Binding a DjlA-like co-chaperone domain

A lone tyrosine sits at one end of a helical site otherwise made of charged, polar and aliphatic side chains. The site belongs to the target, a co-chaperone DjlA N-terminal domain-containing protein from a Rhodospirillaceae bacterium. The binder is a 66-residue minibinder. Every structure and every change in binding here is a computed prediction, not a measurement.

Target sequence: MRQELQELKVEIYQDGSVDADEVKTLRTVLRLYGLGEQEARLLLDINNVLSRHDRHTDFDALLVESITDYVLDDDKVLSQDKLNWLKENVFKDDRIDQNEKNIIAQIDKTAKTMPPGFGDLLRA

Starting binder: SFFPFRPFDPEDMSLSPLRKLLKILKRMKENVKKNGNSSKKRMKELDETEEEVKKFIRKLEKEENN

Predicted structure:
Amino acid sequence: MRQELQELKVEIYQDGSVDADEVKTLRTVLRLYGLGEQEARLLLDINNVLSRHDRHTDFDALLVESITDYVLDDDKVLSQDKLNWLKENVFKDDRIDQNEKNIIAQIDKTAKTMPPGFGDLLRA
Amino acid sequence: SFFPFRPFDPEDMSLSPLRKLLKILKRMKENVKKNGNSSKKRMKELDETEEEVKKFIRKLEKEENN
Repeated sequence: MRQELQELKVEIYQDGSVDADEVKTLRTVLRLYGLGEQEARLLLDINNVLSRHDRHTDFDALLVESITDYVLDDDKVLSQDKLNWLKENVFKDDRIDQNEKNIIAQIDKTAKTMPPGFGDLLRA
Repeated sequence: SFFPFRPFDPEDMSLSPLRKLLKILKRMKENVKKNGNSSKKRMKELDETEEEVKKFIRKLEKEENN
């Protein structure tokens, strides 16, 4: 993971929260640097570690937008590999929080093509 | 893949986070230069974002001195 993102992660966890300014910083860094798997995992980790009271609602929007961007290609296609990635990294257990539901809904709304088995995530 | 992020919007940011962001932007520029300058588009975006952050820092510093 990039040093700049690692430092942001440390600060967020030391404070126990992510505020609106930190969301704007994350957005700026991710836009300029690009969003790969490590960046997607960072956002998911923040979502899983911090309670809803400790996360600004702008973080929720950033998370949904970023995961959707990560898993869809330039033609808005969700590949089988990225469906597998979602199952392994977003939907690891039986409990699905609201942000994770919103991620699936956003992918469903945005993608032009999805592999077989995506519909199983909608029923969760 | 490409998903349009919102344009950079420094409004409502306070001075301390903006100064941290400026440090981050400078480091990102150094890393792009070390990697052989393969992305003129990325460097241009970094330069533009850095200048916008500097503008807001100067604006807030001026307001603090009033």

Each candidate is built on the working design, the best so far, and compared with it. Swaps are always in the binder.

1. Q: The starting binder has no reliable pose, so its contacts are unknown. What is the predicted effect on affinity of swapping loop arginine 6 to leucine and first-helix asparagine 31 to arginine?
A: Predicted affinity increases greatly, and both swaps enter the working design. Binder Arg31 lies against target Gln3 and Glu4 and forms a salt bridge with Glu4, while Leu6 grazes target Arg31. The charge pairing may anchor the helix, and removing Arg6 may ease repulsion, but neither swap is tested alone.

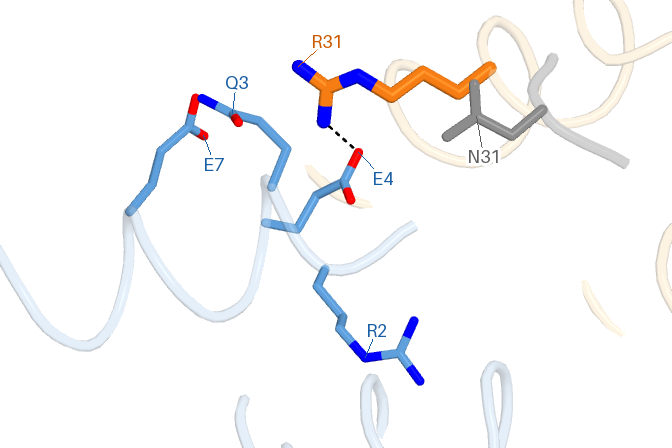
Asparagine 31 to arginine near target Arg2, Gln3, Glu4 and Glu7, with the old side chain gray, the new one orange and target residues blue. The close-ups each come from a single predicted structure, whose polar contacts are dashed; the description keeps to bonds found in a majority of the models.

2. Q: Binder Phe8, in the loop, rests on target Lys24, and binder Arg31 pairs with target Glu4. With phenylalanine 8 to tyrosine and arginine 31 to isoleucine, is the candidate predicted to be a stronger binder?
A: No, far weaker, with no dependable pose. Isoleucine cannot form the salt bridge, a plausible cause, though the added hydroxyl at position 8 may also matter.

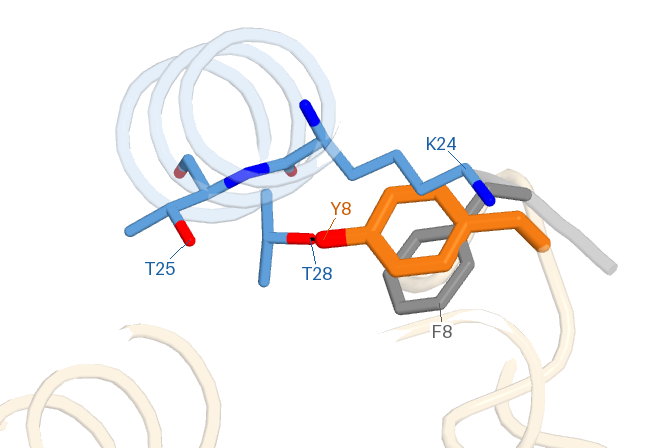
Phenylalanine 8 to tyrosine, with target Lys24, Thr25 and Thr28.

3. Q: Loop Asp12 brushes target Asp21 and Lys24, while binder Arg31 contacts target Gln3 and Glu4. Is predicted binding lower or higher after aspartate 12 to threonine and arginine 31 to leucine?
A: Much lower, and the binder's placement becomes uncertain. Both hydrophobic replacements at position 31 fare badly, suggesting that this polar patch favors a positive charge, although each comes with another swap.

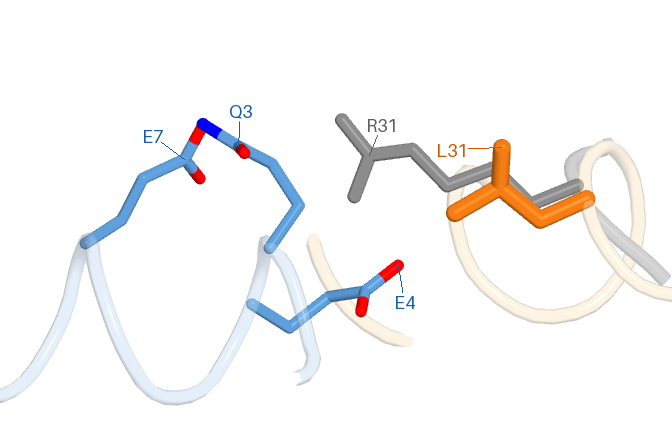
Arginine 31 to leucine, with target Gln3, Glu4 and Glu7.

4. Q: Loop Met13 lies against target Asp21 and Lys24, and second-helix Arg42 just reaches target Leu32 and Tyr33. Is the candidate with methionine 13 to leucine and arginine 42 to methionine expected to bind more tightly?
A: No; predicted binding is far weaker, and no clear pose emerges. Branched leucine may fit less well than flexible methionine at position 13, but the two effects cannot be separated.

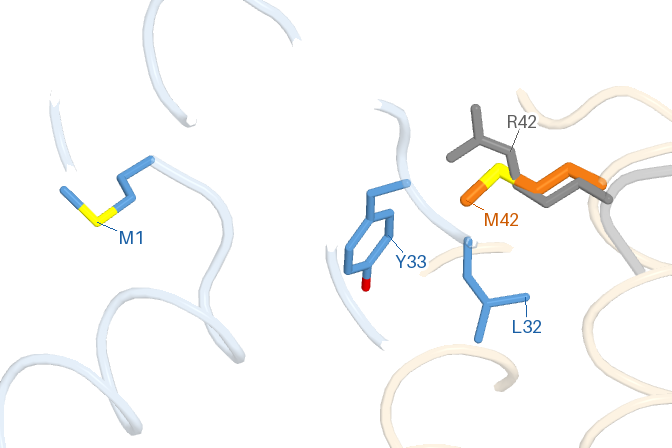
Arginine 42 to methionine, with target Met1, Leu32 and Tyr33.

5. Q: Loop Asp9 has no steady contact with the target. Does aspartate 9 to glutamine reduce predicted binding?
A: Yes, sharply, leaving no reliable pose. Contacts do not explain this. Aspartate may help shape the loop, or its charge may suit the nearby basic face of the target.

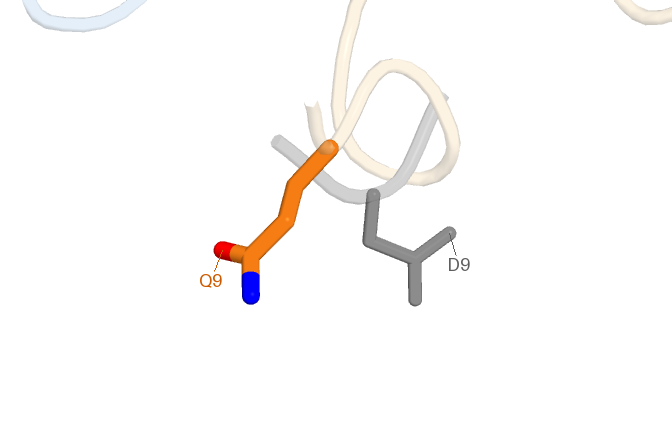
Aspartate 9 to glutamine, with no target residue close enough to draw.

6. Q: Loop Pro4 hydrogen-bonds through its backbone to target Arg31. How does proline 4 to valine affect predicted affinity?
A: It decreases. Val4 keeps the backbone bond, so that contact does not account for the loss. Proline's ring may hold the loop in a shape ready to bind.

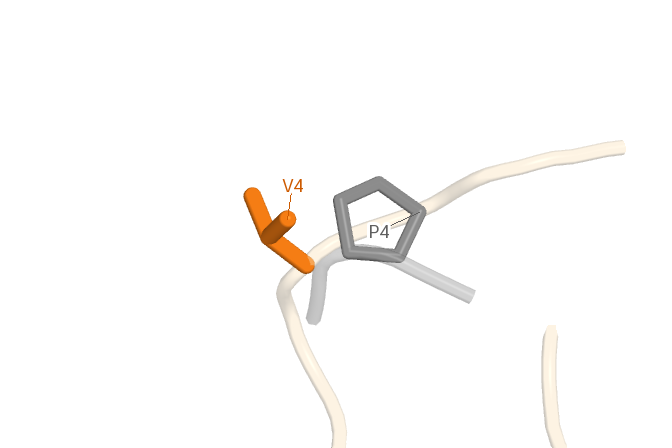
Proline 4 to valine, with no target residue near enough to show.

7. Q: Binder Arg42, in the second helix, lightly touches target Leu32 and Tyr33. Does arginine 42 to isoleucine make a stronger predicted binder?
A: Yes, stronger, and the swap joins the working design. Ile42 has no steady target contact, and binder Thr49 loses its packing on target Leu32, so the contacts leave the gain unexplained. Shedding a charge beside hydrophobic residues may help. Methionine also sheds it, so the loss in candidate 4 may owe more to position 13.

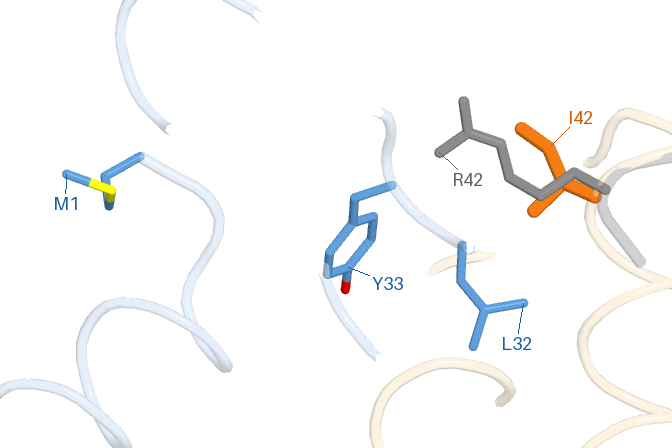
Arginine 42 to isoleucine, with target Met1, Leu32 and Tyr33.

8. Q: In the loop, Asp9 has no lasting target contact and Asp12 grazes target Asp21 and Lys24. Is predicted binding lower or higher after aspartate 9 to glutamine and aspartate 12 to glycine?
A: Far lower, without a trustworthy pose. The loop loses two negative charges near target Lys24 and probably some rigidity. Gln9 is damaging alone, so little can be concluded about Gly12.

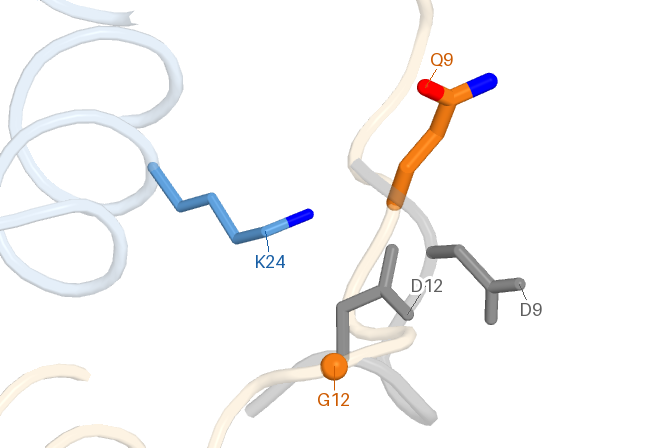
Aspartate 12 to glycine and aspartate 9 to glutamine, with target Lys24.

9. Q: Loop Ser14 makes no steady target contact, and first-helix Pro17 sits against target Asp21. With serine 14 to threonine and proline 17 to glycine, is tighter binding predicted?
A: Yes, it is modelled as tighter, and both swaps are carried forward. Thr14 packs against target Asp21 and hydrogen-bonds to it through both backbone and side chain, while Gly17 only skims it. Binder Pro7 gains packing on target Arg31, and binder Leu21 on target Thr25. Removing the proline ring may let threonine reach the carboxylate, but the credit belongs to the pair.

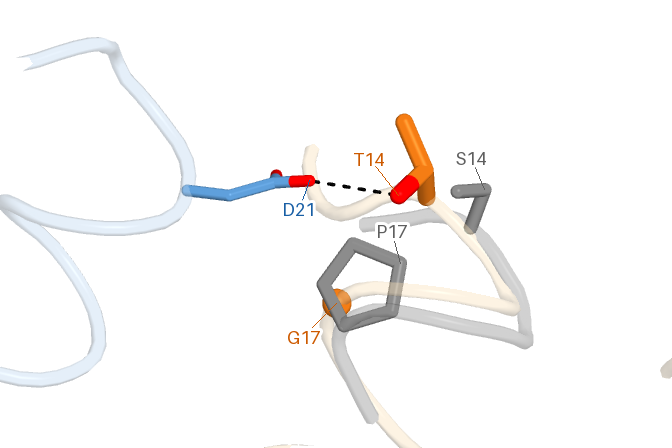
Serine 14 to threonine and proline 17 to glycine, with target Asp21.

10. Q: Binder Asp9 and Asn37 are loop residues without steady target contacts. Do aspartate 9 to glutamine and asparagine 37 to serine reduce predicted binding?
A: Yes, greatly. Gln9 brushes target Lys24, Ser37 makes no steady contact, and binder Phe8 gains packing on target Thr28. However, binder Pro4 and Phe5 lose their backbone bonds to target Arg31, and Pro7 leaves target Arg27. The loop appears to shift out of place.

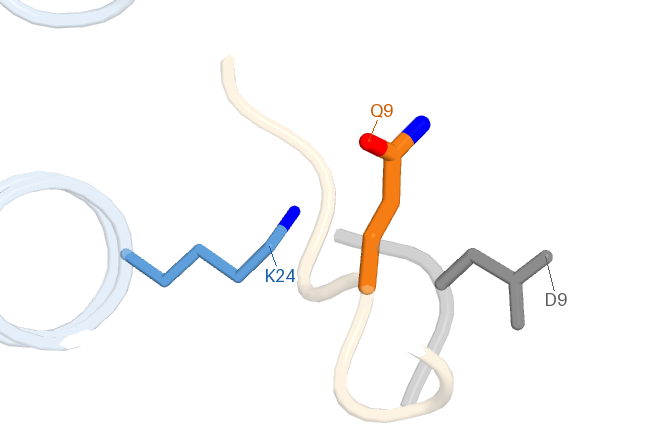
Aspartate 9 to glutamine, with target Lys24.

11. Q: First-helix Leu21 nestles against target Thr25 and Thr28, while loop Ser38 has no steady target contact. What do leucine 21 to phenylalanine and serine 38 to alanine do to predicted affinity?
A: It decreases steeply. Phe21 touches the same threonines, and Ala38 has no steady partner. Binder Phe5 gains target Thr28 and Leu32, and binder Ile24 gains Thr25. Packing is lost between binder Pro7, Thr14 and Leu46 and target Arg31, Asp21 and Leu32, respectively. The larger ring probably unseats its neighbors.

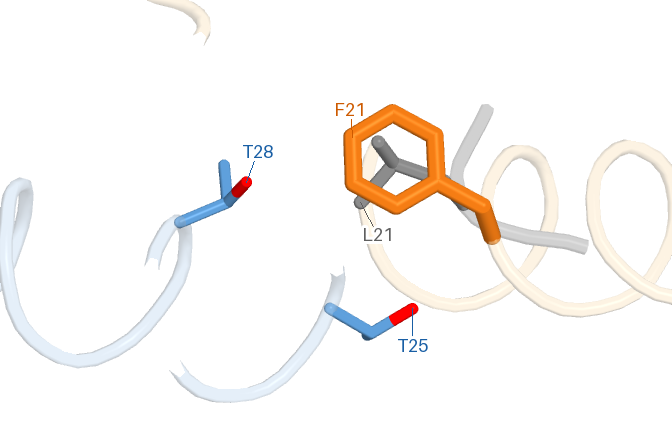
Leucine 21 to phenylalanine, with target Thr25 and Thr28.

12. Q: First-helix Ile24 contacts target Glu4 and Leu8, and second-helix Leu46 contacts target Leu32. Do isoleucine 24 to leucine and leucine 46 to isoleucine give a stronger predicted binder?
A: No, about equivalent, so the working design stays. Leu24 keeps target Glu4 but loses Leu8, and Ile46 keeps Leu32. Both swaps preserve size and hydrophobicity, which may matter more here than branching.

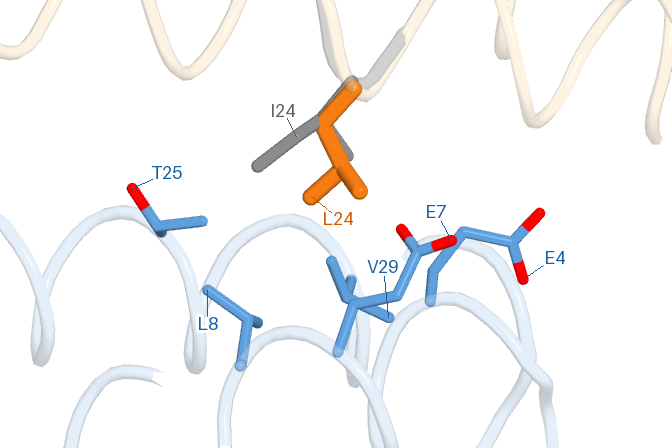
Isoleucine 24 to leucine, with target Glu4, Glu7, Leu8, Thr25 and Val29.

13. Q: Binder Leu21 rests on target Thr25 and Thr28, and second-helix Glu45 grazes target Leu32. Is predicted binding lower or higher after leucine 21 to phenylalanine and glutamate 45 to asparagine?
A: Much lower, with no settled pose. Crowding by Phe21 is again a suspect, and asparagine, a poor helix former, may add to the damage.

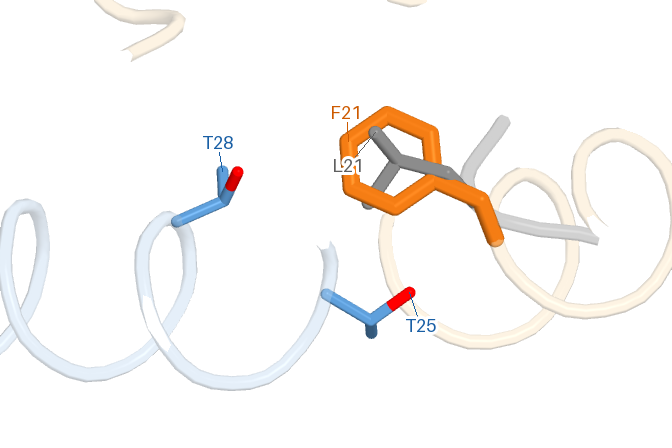
Leucine 21 to phenylalanine, beside target Thr25 and Thr28.

14. Q: Loop Asp9 still has no steady target partner. On the present working design, is aspartate 9 to glutamine alone expected to tighten binding?
A: No; predicted binding is far weaker. Gln9 skims target Lys24 and binder Phe5 gains packing on target Arg31, but the Pro4 and Phe5 backbone bonds to that arginine vanish, as does Pro7's packing on target Arg27. This swap suffices for the losses seen in candidate 10, suggesting that Asp9 organizes the loop.

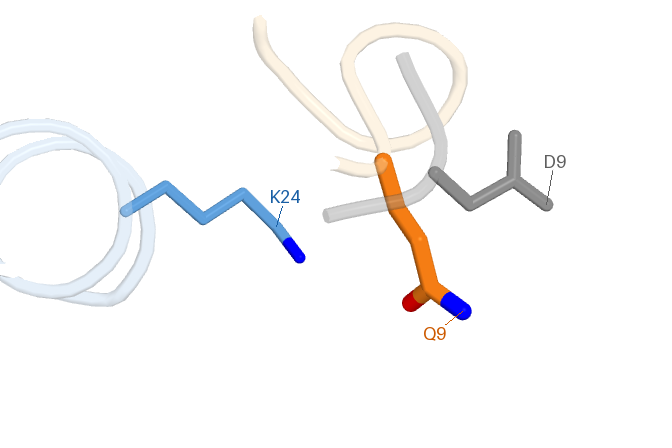
Aspartate 9 to glutamine, beside target Lys24.

15. Q: Loop Phe8 lies on target Lys24, and first-helix Glu30 has no steady target contact. Do phenylalanine 8 to alanine and glutamate 30 to alanine reduce predicted binding?
A: Yes, severely. Ala8 only brushes target Lys24, Arg27 and Thr28, and Ala30 gains no steady contact. Binder Pro4 and Phe5 lose their bonds to target Arg31, and Pro7 comes off target Arg27. The ring probably braces the loop against lysine's hydrocarbon stem, though Ala30 may contribute.

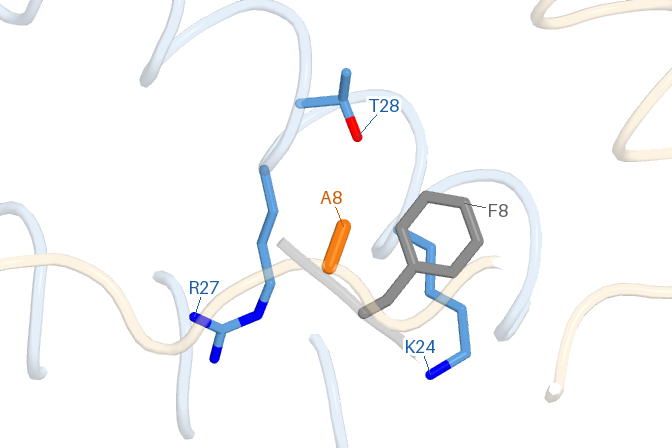
Phenylalanine 8 to alanine, with target Lys24, Arg27 and Thr28.

16. Q: Binder Leu21 sits on target Thr25 and Thr28. What is the predicted effect on affinity of leucine 21 to phenylalanine alone?
A: A large decrease. Phe21 retains both threonines, and binder Ile24 and Arg27 gain packing on target Thr25 and Glu7, respectively. Yet binder Thr14 stops packing on target Asp21, and binder Arg31 loses its hydrogen bond to target Gln3. The ring seems too bulky, disturbing contacts toward both ends of the helix.

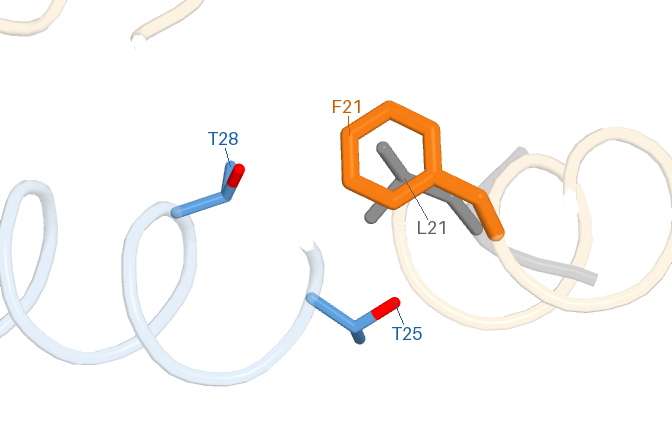
Leucine 21 to phenylalanine, near target Thr25 and Thr28.

17. Q: In the first helix, Leu21 contacts target Thr25 and Thr28, and binder Arg27 forms a salt bridge with target Glu7. Do leucine 21 to serine and arginine 27 to tyrosine yield a stronger predicted binder?
A: No, far weaker, with no reliable pose. Serine is probably too small and polar to replace leucine, and tyrosine cannot make the salt bridge. Either could be responsible.

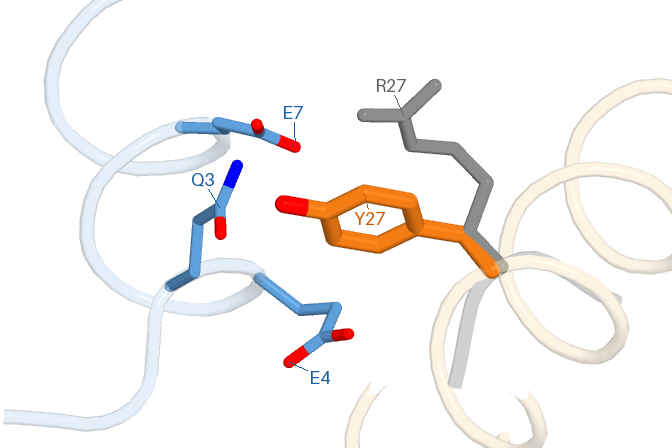
Arginine 27 to tyrosine, laid onto the working design's pose, with target Gln3, Glu4 and Glu7.

The best design overall is candidate 9, carrying Leu6, Thr14, Gly17, Arg31 and Ile42. It is predicted to bind far better than the start, with a confidently modelled interface.

Final binder: SFFPFLPFDPEDMTLSGLRKLLKILKRMKERVKKNGNSSKKIMKELDETEEEVKKFIRKLEKEENN

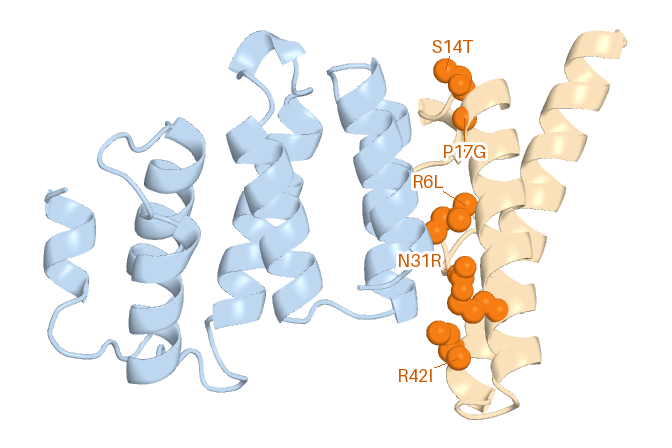
The whole final complex, with the target pale blue, the binder pale orange and side chains that differ from the start as orange spheres.

The predictions favor long, positive side chains facing the target's glutamates: binder Lys20 with Glu11, Arg27 with Glu7, and Arg31 with Glu4 and neighboring Gln3. Beside them, they favor medium hydrophobic residues: binder Leu21 on target Thr25 and Thr28, Ile24 on Glu4 and Leu8, Met28 on Glu4, Val29, Leu32 and Tyr33, and Leu46 on Leu32. Lys20 and Met28 are never swapped, so their roles rest on the model alone. Isoleucine is preferred to arginine at binder position 42.

The favored binder loop offers the backbone of Pro4 and Phe5 to target Arg31, lays Pro7 across target Arg27, Thr28 and Arg31, and rests Phe8 and Met13 on target Lys24. Binder Thr14, accompanied by Gly17, hydrogen-bonds to target Asp21.

The clearest things to avoid in the binder are phenylalanine at 21, glutamine at 9 and valine at 4. Paired swaps also argue, less directly, against removing the charge at 27 or 31 or replacing Phe8.